Interviewer: The target is peptide-methionine (S)-S-oxide reductase from Selenomonadaceae: MHKRICLSGADMYELEEVFKEWRGIISVRTGYINAAPNAAHDDVATGTAGGRMGVEICYDPKKIDISQLLDLHFAVVTPYSIDGQGYVRGSMYRAGIFYESAEDEPQIALYLTFLAGKGRCPATGEHLTLNDPNSSAAARRVLHATMERLTSFQPAADEHQGYLSRHPETETYIDLARLRALVKL

The starting minibinder is: MKKSISKEDLRRIAAEASKHSGGVTEEMKKILIRLLEKLLEANPDQFTAEEVERIFEELIRWYMKYERRFQ

Here is the predicted structure of the unmutated complex.
């Protein structure tokens, strides 16, 4: 039986590549999370439709769990920025965890409690993200990442799926090779 | 079928779930209990005692796994 989670907090094309090709991840799609029904890309990108831009992840809970998915996410997404992540800015990029099942709430809340208290990435044991230019072991940080019930996911148009695979010349903020060398699931 | 779980029930479930977890402090147990209280408060009558115990055991396993990474 497969489960679904949606995650926001960076460029959705880059997040798509972060979550591809891990044991237990069935599919990844880019799209619009908890936005108004039938929202267009520009409506979410301007904040008009509400919601976030990010990825829908379908996974096999026998092979990968929610904490491992969050390990990947927060290795590349800062939970301490209100709406800036690498090169992107806006409320649609705020770090968010959107879950379907109430039984997942305690695990997600515990994870966020550790992020707020430890100031270290659970996956690497060092800074909270590999790509956070403001990471500092000495800096106190306020947690801005949120957890919300998933109410809707609207997949982006086909041209927004697999975008970086089809456009390898695109400059990216996230260093995927470094991520795969450092994160163990 | 009763799915209402009291604070006393949660303490009993926490004690049973943590029998094999010698590294979990009382402070951490209180945090875990509060998380489950919030779950039950937001979702009344949706979980059995067995389901809550299973969730508690999963939280303890995660905590023990990640605690070692911060030592």

Designer: The structures and binding effects are all predictions and may be mistaken.

Interviewer: What does the binder mutation F47->K do?

Designer: F47 sits in a loop and rests against the target's A102 and E103. Computed binding goes down sharply, and no reliable bound arrangement emerges. Lysine might seem a partner for E103, but its flexible, charged chain probably cannot replace the ring's packing.

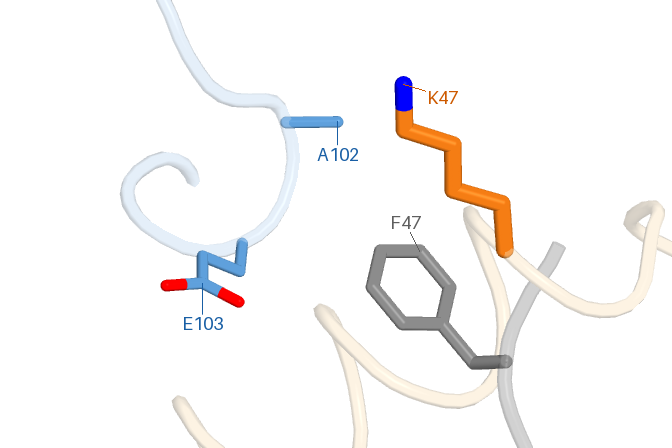
F47->K is overlaid on the earlier pose beside A102 and E103, with the old side chain gray, the new one orange and target residues blue. The close-ups each come from a single predicted structure, whose polar contacts are dashed; the text goes by what most predictions agree on, which may be fewer bonds.

Interviewer: How about F47->L together with L59->Y?

Designer: Besides that loop ring, this replaces a helix 3 leucine touching target P106, Q107 and L110. The pair is expected to hurt. L47 has no stable contact, Y59 keeps only P106, and the binder shifts, gaining contacts along helix 3 while losing some on helix 2. Neither mutation can be blamed alone.

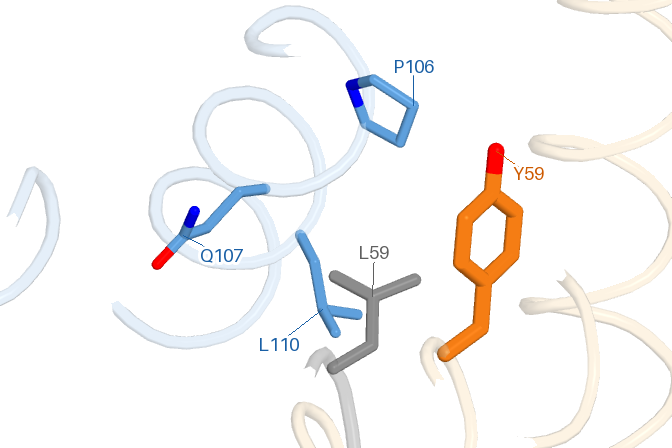
L59->Y is shown with target P106, Q107 and L110.

Interviewer: And L32->R?

Designer: L32, on helix 2, lies against target L110. Computed binding drops steeply, leaving the binder's placement uncertain. A charged group likely suits this greasy contact poorly.

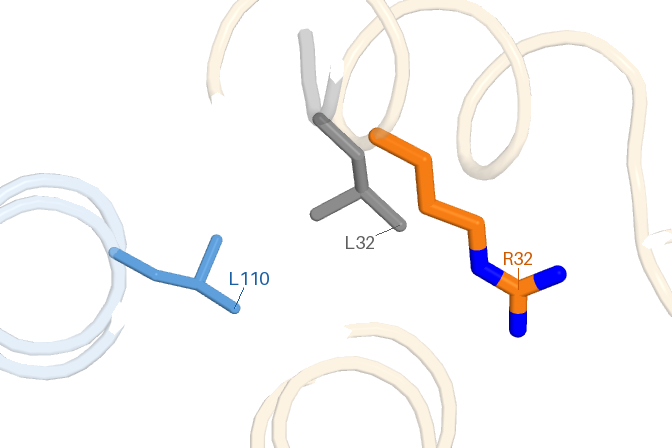
L32->R is overlaid on the earlier pose near target L110.

Interviewer: What happens with L36->P plus F47->W?

Designer: L36 on helix 2 touches target P106, while F47 covers A102 and E103. This round is expected to hurt badly, and it yields no dependable pose. Proline may disrupt the helix and tryptophan may be too bulky, but their effects cannot be separated.

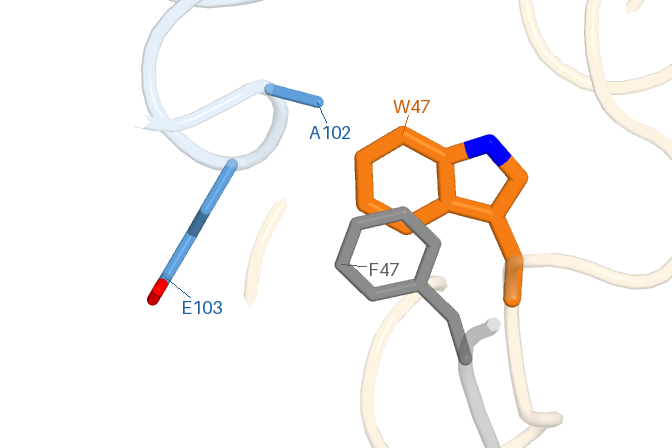
F47->W is shown with target A102 and E103.

Interviewer: What about E67->G?

Designer: The binder's E67, on helix 3, has no lasting contact with the target. Computed binding goes far down. The pose moves and G67 just grazes target F114. The contacts don't explain the loss, though glycine may loosen the helix.

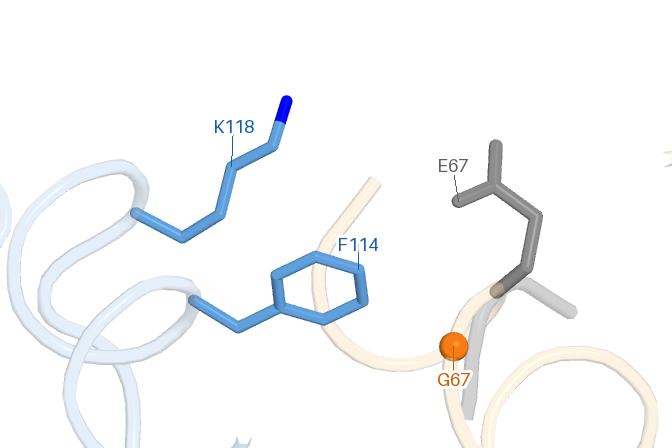
E67->G is shown with target F114 and K118.

Interviewer: Back in the loop, what does F47->V do?

Designer: It removes the ring lying on target A102 and E103, and is expected to hurt greatly. No convincing pose remains. Valine is hydrophobic but short, which suggests that shape and reach matter here too.

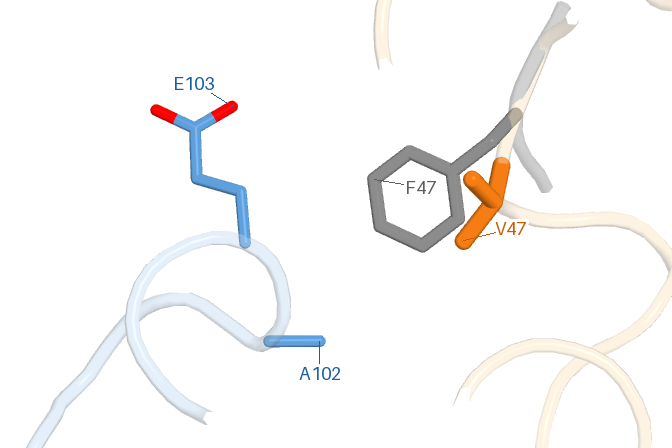
F47->V is overlaid on the earlier pose beside target A102 and E103.

Interviewer: And L59->H?

Designer: L59 nestles among target P106, Q107 and L110. Computed binding falls a long way, with no trustworthy placement. A polar ring is probably a poor substitute for leucine on this largely nonpolar patch.

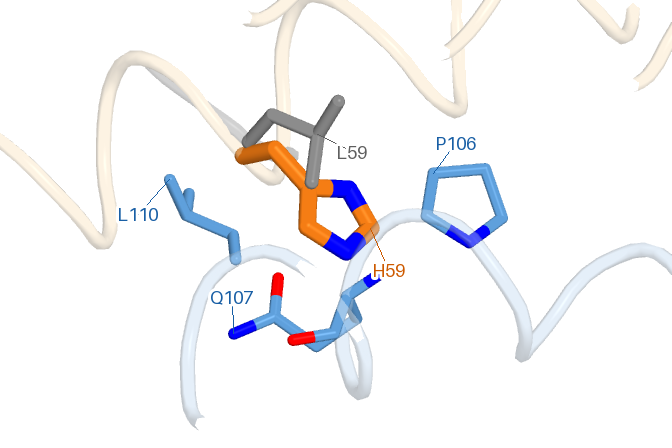
L59->H is overlaid on the earlier pose with target P106, Q107 and L110.

Interviewer: How does E67->K fare?

Designer: This reverses the charge of the helix 3 glutamate, which has no steady target partner. Computed binding goes down heavily, and the pose becomes uncertain. Repulsion from target K118 is conceivable, but would not account for glycine's result.

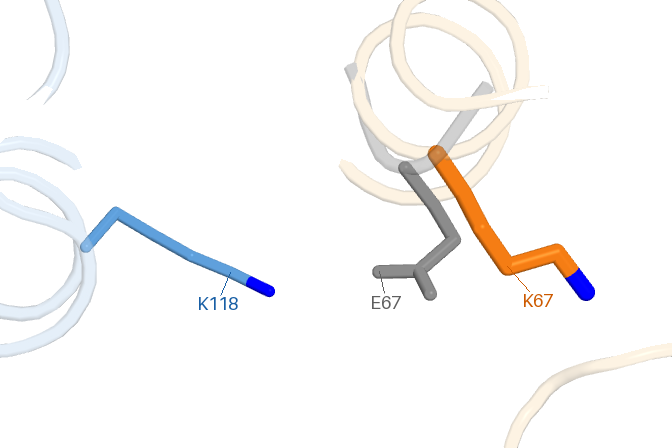
E67->K is overlaid on the earlier pose near target K118.

Interviewer: What about E67->R?

Designer: Swapping the same glutamate for arginine is also expected to hurt severely, again without a reliable pose. All three replacements remove a negative charge, so that charge may matter, though no direct contact shows why. The starting design is still the baseline.

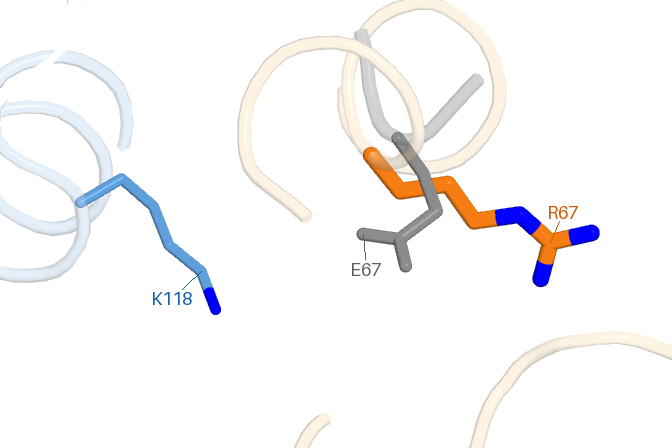
E67->R is shown with target K118.

Interviewer: What does Y66->L do?

Designer: Y66, on helix 3, hydrogen-bonds to target D71 and leans on P122. Computed binding goes up, making this the new baseline. The binder shifts and L66 settles against target L110, Y111 and F114. Its W62 and Y63 gain contacts, while L36, I55 and L59 lose some. Covering that hydrophobic cluster seems worth more than the hydrogen bond.

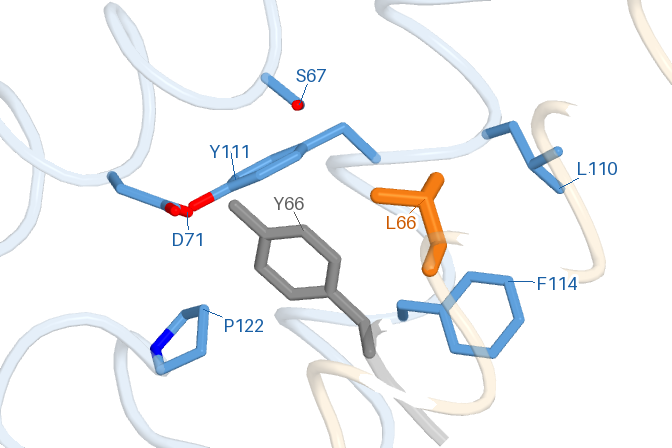
Y66->L is shown with target S67, D71, L110, Y111, F114 and P122.

Interviewer: On that baseline, how about E58->P?

Designer: E58, within helix 3, only brushes target Q107. The mutation is expected to hurt a great deal. P58 makes no stable contact, and its neighbour L59 loses touch with Q107. Proline lacks the backbone hydrogen a helix needs, so it probably distorts this stretch.

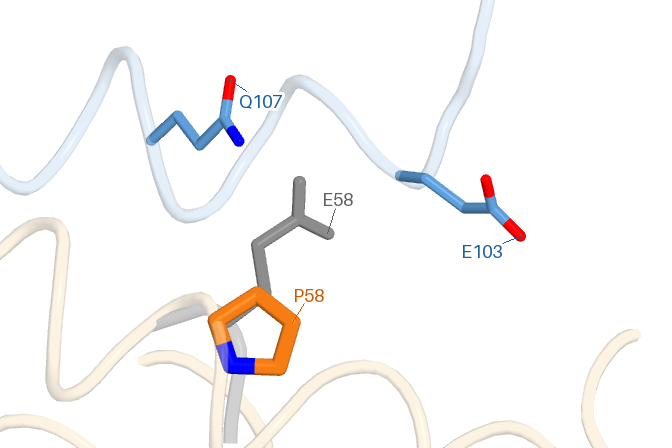
E58->P is shown with target E103 and Q107.

Interviewer: And W62->Q?

Designer: In the baseline, W62 on helix 3 contacts target D65, I66, S67, Q107 and L110, and hydrogen-bonds to the Q107 backbone. Computed binding rises, so Q62 is kept alongside L66. The glutamine only skims S67, Q107 and L110, while binder R69 loses target S67 and binder F70 loses L115. These contacts don't explain the gain, though a smaller, polar residue may suit this partly polar spot.

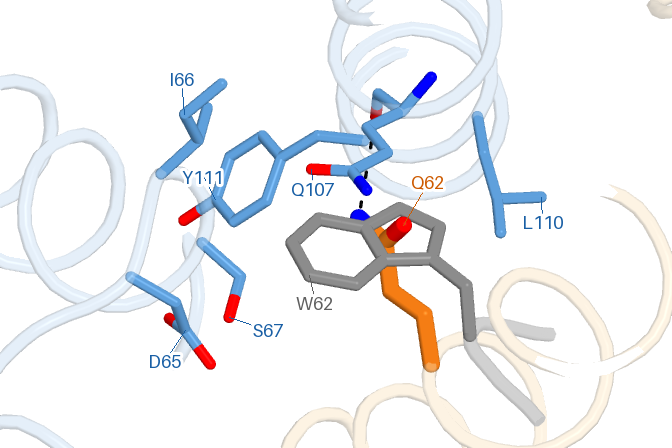
W62->Q is shown with target D65, I66, S67, Q107, L110 and Y111.

Interviewer: What comes of A42->K with E58->K?

Designer: A42 on helix 2 scarcely reaches target E105, and E58 lightly touches Q107. Together the mutations are expected to help, and both join the baseline. K42 forms a salt bridge with E105, and K58 lies against Q107. Positive charge plausibly complements the target's acidic E103 and E105, but neither lysine can be credited individually.

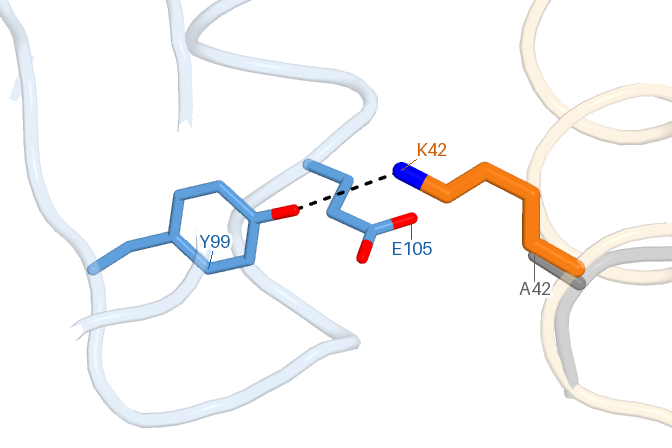
A42->K is shown with target Y99 and E105.

Interviewer: How about R54->S?

Designer: R54, on helix 3, holds no consistent target contact. Computed binding is essentially unchanged, and the baseline stays. Serine makes no steady contact either, so this position probably contributes little to the interface.

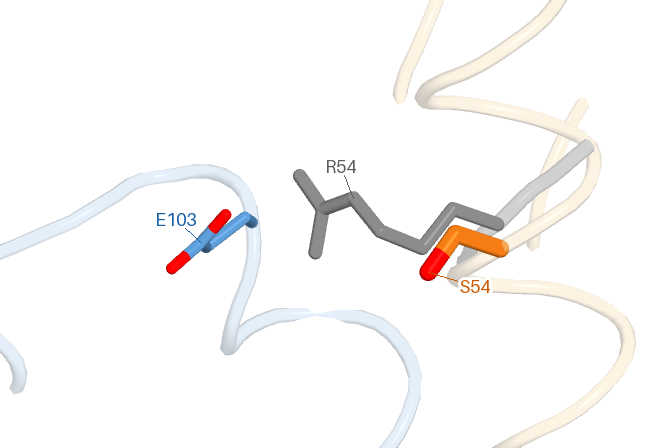
R54->S is shown with target E103.

Interviewer: And F47->P?

Designer: F47 still rests on target A102 and E103. Computed binding goes down, so phenylalanine stays. P47 has no lasting contact, binder L39 loses A102, and K42 loses its salt bridge, although L59 regains target L110. The ring may help seat the adjoining part of helix 2.

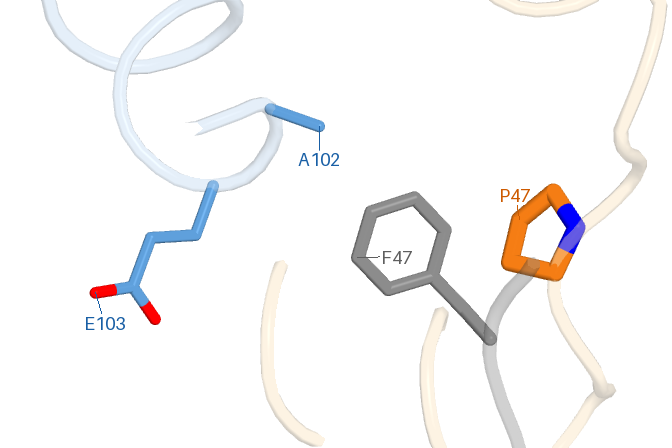
F47->P is shown with target A102 and E103.

Interviewer: Which design comes out best overall?

Designer: The one carrying A42->K, E58->K, W62->Q and Y66->L, with computed binding far above the start and a confidently predicted interface: MKKSISKEDLRRIAAEASKHSGGVTEEMKKILIRLLEKLLEKNPDQFTAEEVERIFEKLIRQYMKLERRFQ

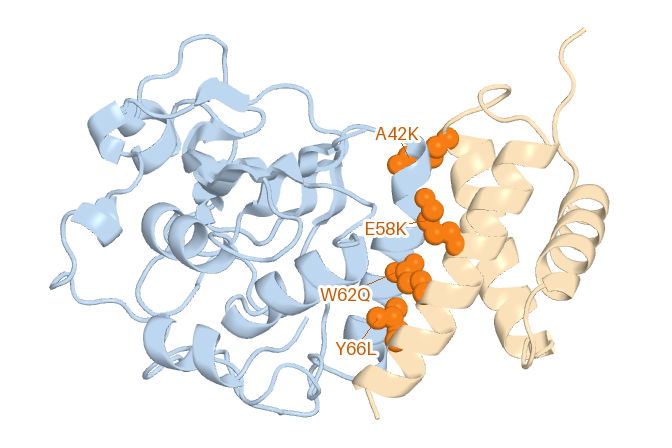
The final complex shows the target in pale blue and the binder in pale orange, with side chains that differ from the start as orange spheres.

Interviewer: So what does this target want from a binder?

Designer: The predictions favor a hydrophobic face over the target's P106, A109, L110, Y111 and F114. Helix 2 supplies L32, L35, L36 and L39, and helix 3 supplies I55, L59, Y63, L66 and F70, with leucine preferred to tyrosine at 66. In the loop, phenylalanine is favored at 47, against target A102 and E103.

Around that core they favor polar side chains. Lysines at binder positions 42 and 58, judged only as a pair, meet target E105 and Q107, while R69 forms a salt bridge with target D71. Glutamine is preferred to tryptophan at 62, and in the final model it hydrogen-bonds to the target's Q107 backbone. Glutamate is favored at 67, where it ends up against target F114, though the reason remains unclear.

The predictions argue against charged or polar replacements at 32, 47 and 59, smaller residues at 47, and proline or glycine within the contacting helices, even at positions that hardly touch the target.